# Minibinder variants against an Imm33-like domain

The target is a bacterial Imm33-like domain-containing protein.

Target sequence: MEDSEVIRKQRTVCHRYSARFEPAAAGLKVGIARNVREGILPINGLRHPPAGNTTGWYIWAGEELSEDPDFFYPLHVEHLGEWCPEVLRFLGLPPGWRFLIAGDYEDAWEDQSLIDV

Starting binder sequence: MSEAERREKEFLRLVFGVAQLLLFGGPVDEAVLEGIREALRAAGEPTDLSPEELIRRQRRLAARLFVRYFMASWRRRREAYRRR

Structure prediction before any mutation:
Amino acid sequence: MEDSEVIRKQRTVCHRYSARFEPAAAGLKVGIARNVREGILPINGLRHPPAGNTTGWYIWAGEELSEDPDFFYPLHVEHLGEWCPEVLRFLGLPPGWRFLIAGDYEDAWEDQSLIDV
Amino acid sequence: MSEAERREKEFLRLVFGVAQLLLFGGPVDEAVLEGIREALRAAGEPTDLSPEELIRRQRRLAARLFVRYFMASWRRRREAYRRR
């Protein structure tokens, strides 16, 4: 499912950070940690180069990342608004990009280590 | 970039690419299993294993490497965020 307002916000974020727009198709999945629903800040995202029919996105909360292989849960992009609507506007950032949000604070940047990996 | 850095980059790309396929429910065919064997072999692990054990080892390897490689750059950004 596509929401034209979400796409417009994604294009706006890409323009703000001088990034090309690479949408994440609604029928594809992100990896998302359950802790994004726990009120923990910041909310983090990073986009690894997609492998096959994936988005490459990983989303989690807090300042720590778990080595538990089950830390990330697959979730279709079309359901992401039910879990963590505040990240939707960032999902148009291309592979190699990361974002961080905490209330009114936001930042996005290209992390070369994601591409070089 | 040194040859060692290039090989490590290719290794990590393989590990994380397979991790995405496994996480997102893609089909686990022989090409995916051979990709797992290649990653485990490069990590010095045995590869004559059942498909289930190959997947289990790959998932552990990917989780450790994800934390190691992506958290280093996060720690640098986190300090800037905290100092704001």

All structures and changes in binding come from a model's assessment of each variant's predicted interface, not from measurement.

## p.Val67Met and p.Arg82Glu

In helix 3 of the starting binder, Val67 rests against target Leu65 and Glu67, and Arg82 forms a salt bridge with target Glu63. With both mutated, predicted affinity is lower. Met67 touches only target Leu65, while Glu82 puts a negative charge beside target Glu63. Repulsion is a plausible cause, though neither mutation is isolated. The starting design remains the baseline.

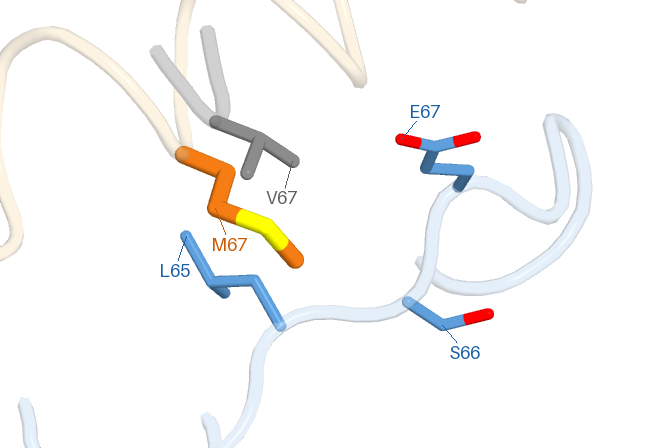
p.Val67Met beside target Leu65, Ser66 and Glu67, with the old side chain gray, the new one orange and target residues blue. The close-ups each come from a single predicted structure, whose polar contacts are dashed; a bond that most other predictions lack is treated as absent in the text.

## p.Val67Ala

Binder Val67, which contacts target Leu65 and Glu67, shrinks to alanine. Predicted affinity is higher, and this variant becomes the baseline. Ala67 keeps the Leu65 contact, while target Glu67 gains packing from binder Arg64 and a salt bridge from binder Arg68. A smaller side chain may let the helix settle against this target loop.

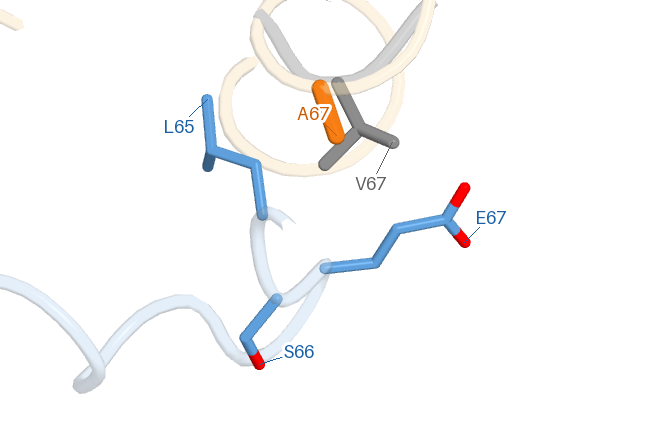
p.Val67Ala beside target Leu65, Ser66 and Glu67.

## p.Ser73Tyr and p.Arg82Tyr

In helix 3, Ser73 hydrogen-bonds to target Arg98 and Asp111, and Arg82 pairs with target Glu63. Tyrosines at both positions give much lower predicted affinity. Tyr73 lies against target Asp111 and Ser113 without serine's hydrogen bonds, and Tyr82 trades the salt bridge for a hydrogen bond and packing. Either loss could contribute, and neither mutation is kept.

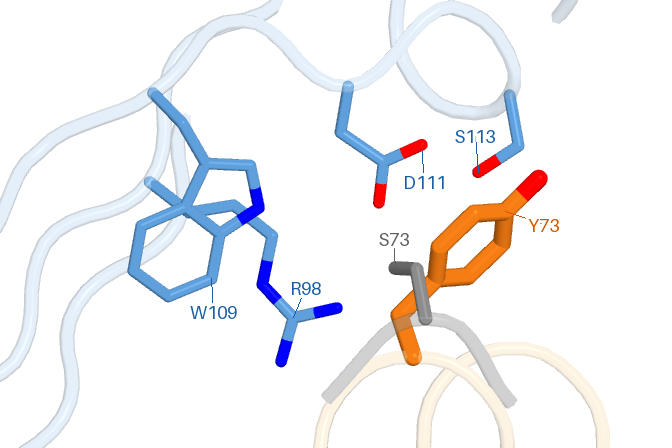
p.Ser73Tyr among target Arg98, Trp109, Asp111 and Ser113.

## p.Ala80Arg

Ala80, late in helix 3, only grazes target Tyr105. Arginine here raises predicted affinity and joins p.Val67Ala in the baseline. Its long, positive side chain reaches target Asp107, forming a salt bridge that probably explains the gain.

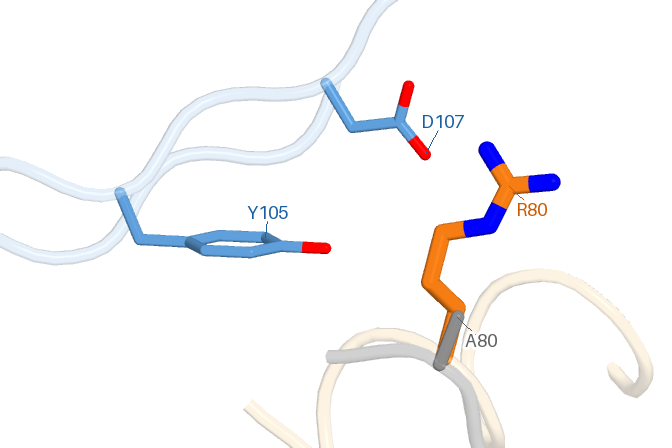
p.Ala80Arg near target Tyr105 and Asp107.

## p.Arg59Tyr

Arg59 in helix 3 contacts target Pro69, hydrogen-bonds to its backbone and pairs with target Asp70. Predicted affinity falls sharply with tyrosine, so the baseline stands. Tyr59 bonds to the backbone of target Ser66 and lies along Glu67, Asp68 and Pro69. These contacts apparently cannot replace a positive charge beside such an acidic loop.

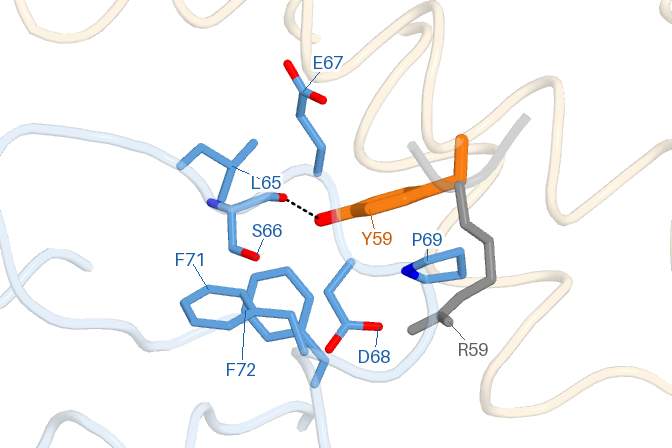
p.Arg59Tyr near target Ser66, Glu67, Asp68 and Pro69, with the old binder overlaid on the new pose.

## p.Arg68Met

Arg68 in helix 3 makes a salt bridge with target Glu67. The methionine variant has lower predicted affinity and is set aside. Met68 finds no lasting contact, suggesting that a long side chain without charge is insufficient here.

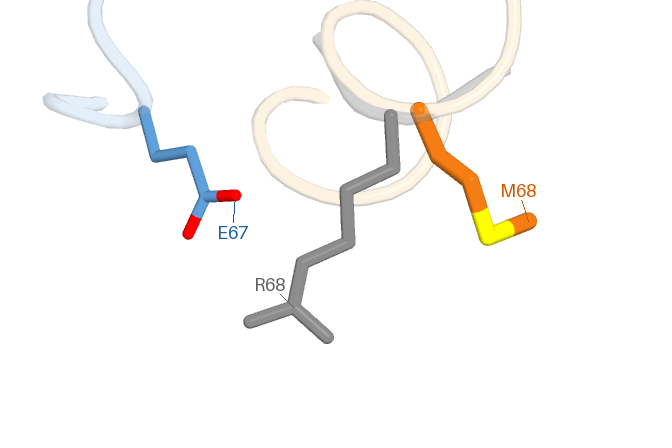
p.Arg68Met with target Glu67.

## p.Met71Leu

Met71 in helix 3 sits against target Glu64 and Leu65. Leucine lowers predicted affinity, leaving the baseline unchanged. Leu71 only brushes target Glu63, Glu64 and Leu65, probably because its shorter, branched side chain reaches the loop less well.

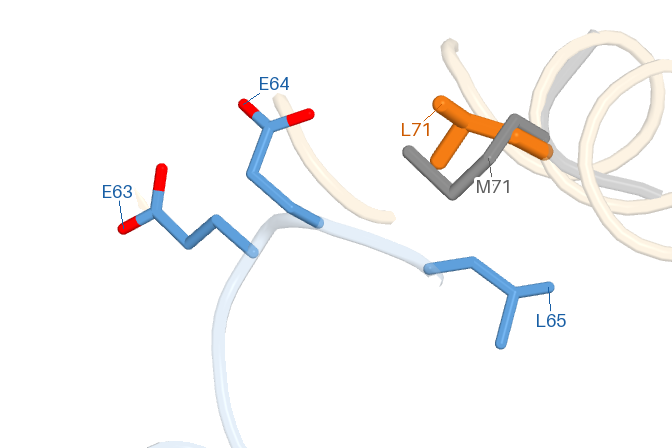
p.Met71Leu beside target Glu63, Glu64 and Leu65.

## p.Leu12Phe

In helix 1, Leu12 touches the target's terminal Val117. With phenylalanine, predicted affinity is much lower, so leucine stays. Phe12 still touches Val117, and the contacts do not explain the drop.

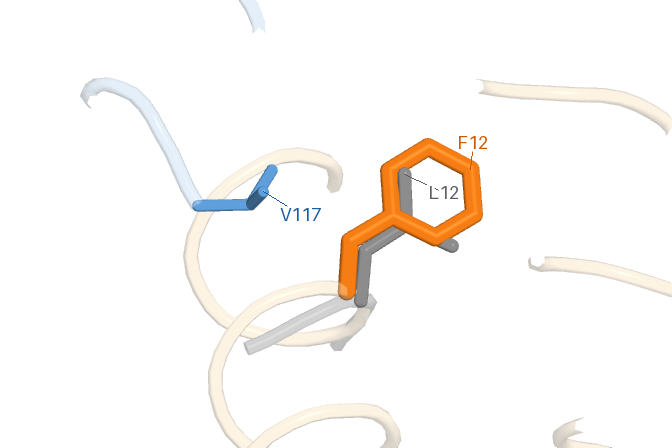
p.Leu12Phe with target Val117.

## p.Arg13Ala and p.Arg77Thr

Arg13 in helix 1 bonds to the backbone of target Asp116 and touches Val117. Arg77 in helix 3 pairs with target Asp107 and leans on Trp109. The double mutation brings a large fall in predicted affinity and is dropped. Ala13 scarcely reaches target Val117, while Thr77 contacts target Leu100 and Trp109. Both positions lose a polar interaction, and this variant cannot separate their effects.

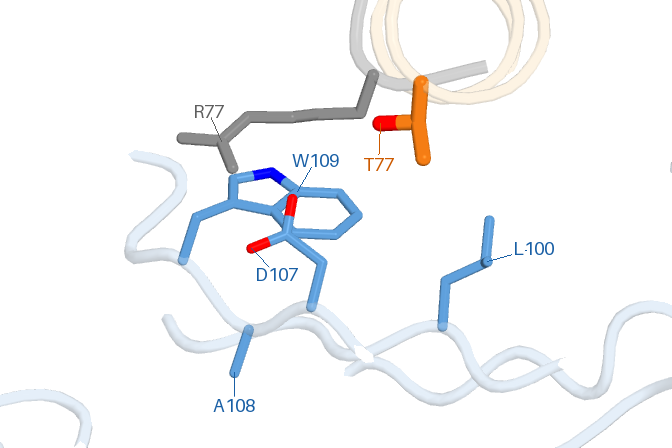
p.Arg77Thr among target Leu100, Asp107, Ala108 and Trp109.

## p.Arg68Lys

Lysine replaces binder Arg68, the partner of target Glu67, preserving the positive charge. Predicted affinity comes out lower, and arginine stays. Lys68 holds no stable contact, so the salt bridge seems to depend on arginine's reach or its broad guanidinium group.

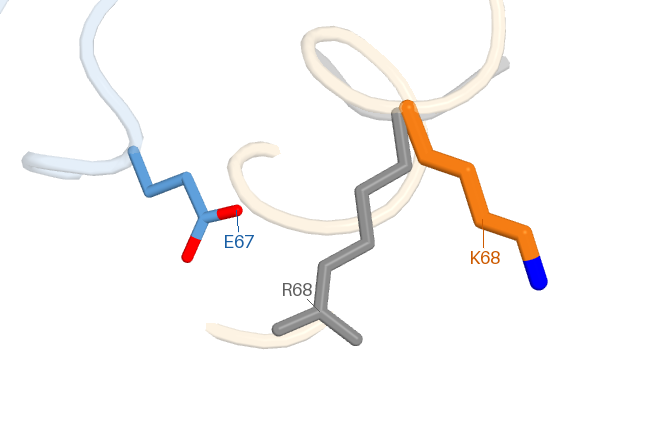
p.Arg68Lys with target Glu67.

## p.Arg77Ala

Binder Arg77, which contacts target Asp107 and Trp109, is trimmed to alanine. Predicted affinity is about the same, and the baseline is retained. Ala77 still touches Trp109 but loses the salt bridge, perhaps at little cost because binder Arg80 also pairs with Asp107. This points toward p.Arg13Ala in the earlier double mutation, although threonine could carry its own penalty.

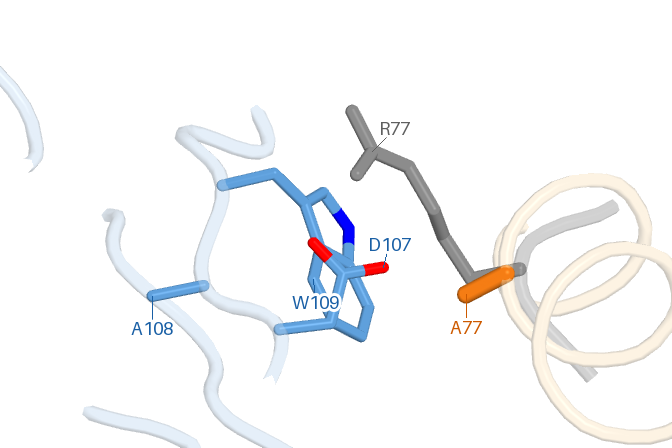
p.Arg77Ala beside target Asp107, Ala108 and Trp109.

## p.Phe24Trp and p.Arg84Met

Phe24 in helix 1 nestles among target Lys29, Val30, Gly31, Thr54 and Pro74, while the binder's terminal Arg84 touches target Tyr105. Together the mutations lower predicted affinity and are not kept. Trp24 gives up that packing for target Asn53 and a backbone hydrogen bond with Lys29. Met84 still touches Tyr105. The larger ring may fit poorly, but its effect is not isolated.

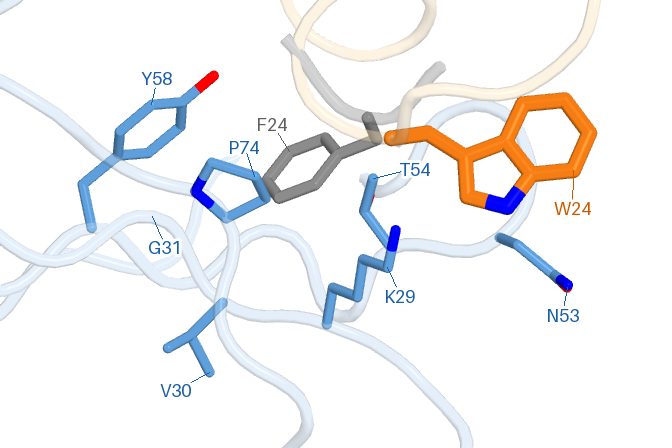
p.Phe24Trp among target Lys29, Val30, Gly31, Asn53, Thr54 and Pro74.

## p.Arg13Glu and p.Leu23Phe

In helix 1, Arg13 engages target Asp116 and Val117, and Leu23 meets target Phe72 and Tyr73. Predicted affinity is lower for this pair, so the baseline holds. Glu13 keeps the Val117 contact but loses the hydrogen bond, while Phe23 adds target Gly31 and Pro74. A negative charge near the target's acidic end may be unfavorable, though Phe23 could also contribute.

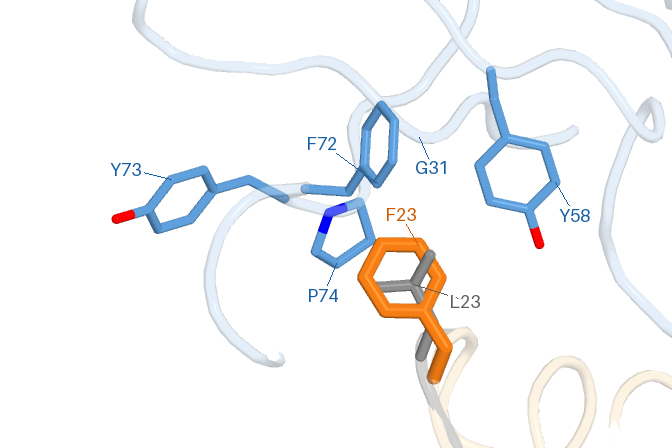
p.Leu23Phe among target Gly31, Tyr58, Phe72, Tyr73 and Pro74.

## p.Arg68Pro

Binder Arg68, paired with target Glu67 from the middle of helix 3, becomes proline. The result is much lower predicted affinity, and the mutation is discarded. Pro68 has no persistent target contact, and helix 1 loses packing against target Asp116 and Val117. Beyond removing the salt bridge, proline probably disturbs the helix because it lacks a backbone amide hydrogen.

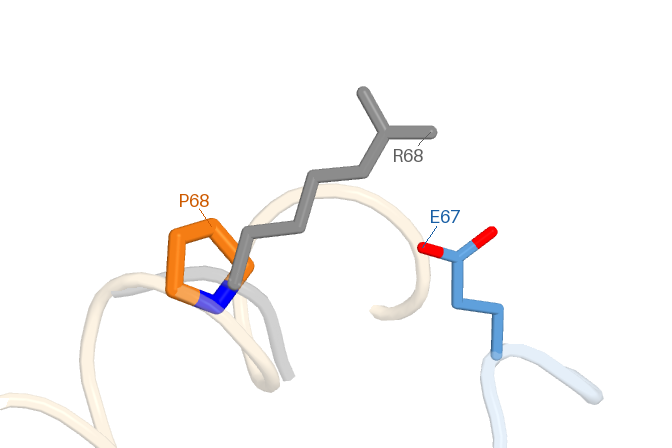
p.Arg68Pro with target Glu67.

## p.Arg78Ala

Arg78 in helix 3 lies against target Glu63 and bonds to its backbone. Alanine leaves predicted affinity essentially unchanged and is not adopted. Ala78 merely skims target Leu100, suggesting that the arginine's contacts add little in this baseline.

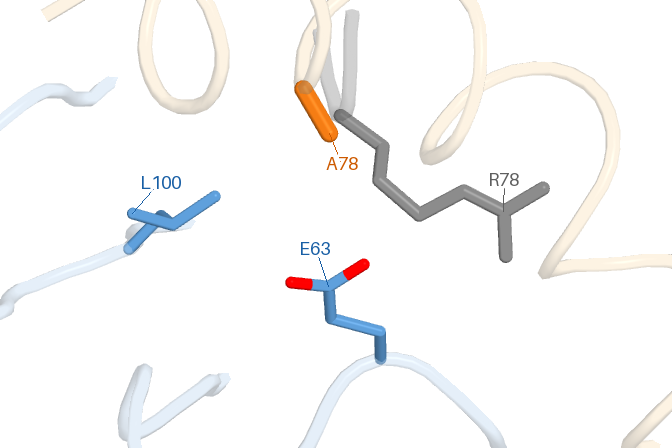
p.Arg78Ala near target Glu63 and Leu100.

## p.Leu21His and p.Met71Gln

Leu21 in helix 1 has no consistent target contact, while Met71 rests on target Glu64 and Leu65. Predicted affinity is higher with the two mutations, and both enter the baseline. His21 likewise finds no regular partner. Gln71 keeps the Glu64 contact and hydrogen-bonds to the backbones of target Glu63 and Leu65. An amide with methionine-like reach is the likelier source of the gain, though neither mutation is tested alone.

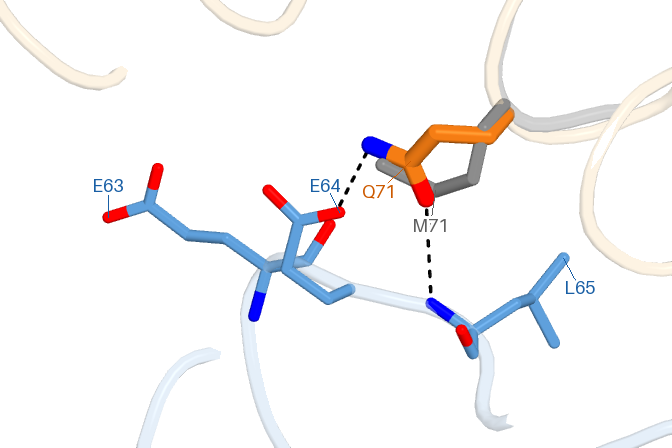
p.Met71Gln beside target Glu63, Glu64 and Leu65.

## p.Arg78Tyr

In the new baseline, binder Arg78 forms a salt bridge with target Glu64. Tyrosine gives lower predicted affinity and is not kept. Tyr78 contacts target Pro42, Glu63 and Leu100 and hydrogen-bonds to Glu63, but binder Gln71, Tyr81 and Arg82 each lose some packing. Since alanine is tolerated in the earlier baseline, the cost may come from the ring's bulk or from losing the newer salt bridge.

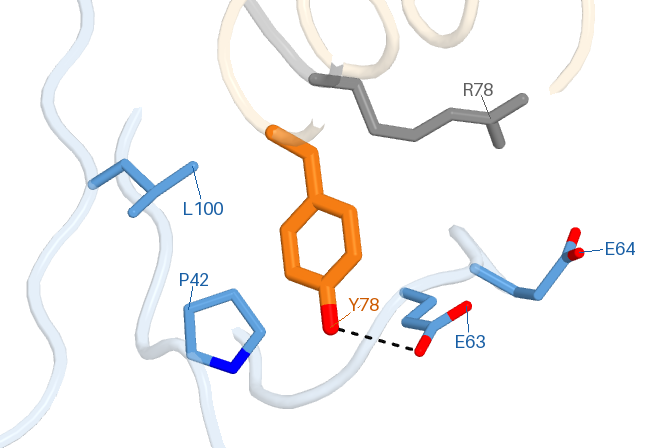
p.Arg78Tyr among target Pro42, Glu63, Glu64 and Leu100.

## Final design

The best variant carries p.Leu21His, p.Val67Ala, p.Met71Gln and p.Ala80Arg. Its predicted affinity is much higher than the starting design's, and its interface is modelled with confidence.

Final binder sequence: MSEAERREKEFLRLVFGVAQHLLFGGPVDEAVLEGIREALRAAGEPTDLSPEELIRRQRRLAARLFARYFQASWRRRRERYRRR

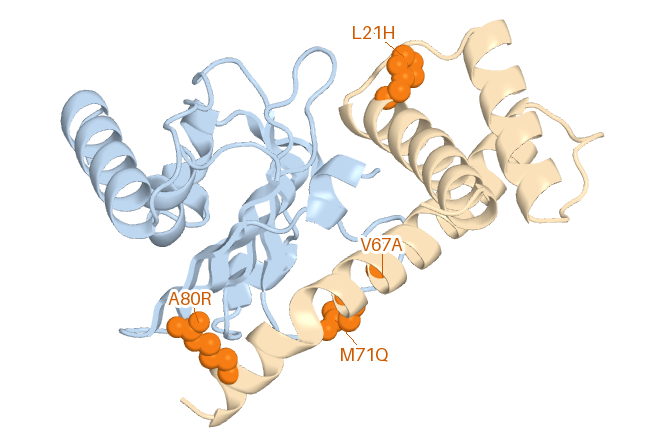
The final complex, with the target pale blue, the binder pale orange and side chains that differ from the start as orange spheres.

## What the predictions favor

Binder helices 1 and 3 carry the modelled interface. Leu23, Phe24, Phe66, Phe70, Trp74 and Tyr81 supply hydrophobic packing, although only the first two are varied here. At the target's C-terminus, the predictions favor binder Leu12 and, judging from paired mutations, Arg13.

Along helix 3, they favor arginines facing acidic residues: Arg59 with target Asp70, Arg68 with target Glu67, Arg80 with target Asp107 and probably Arg82 with target Glu63. Not every arginine matters equally, since binder positions 77 and 78 each tolerate alanine. Position 67 does best with a small side chain, and paired mutations suggest a small hydrogen-bonding residue at 73 and an amide that reaches the target backbone at 71.

The predictions argue against proline within helix 3, lysine or methionine at binder position 68, leucine at 71, and aromatic rings at 12, 59 or 78. With less certainty, they also disfavor extra bulk at 24 or 73 and negative charge at 13 or 82.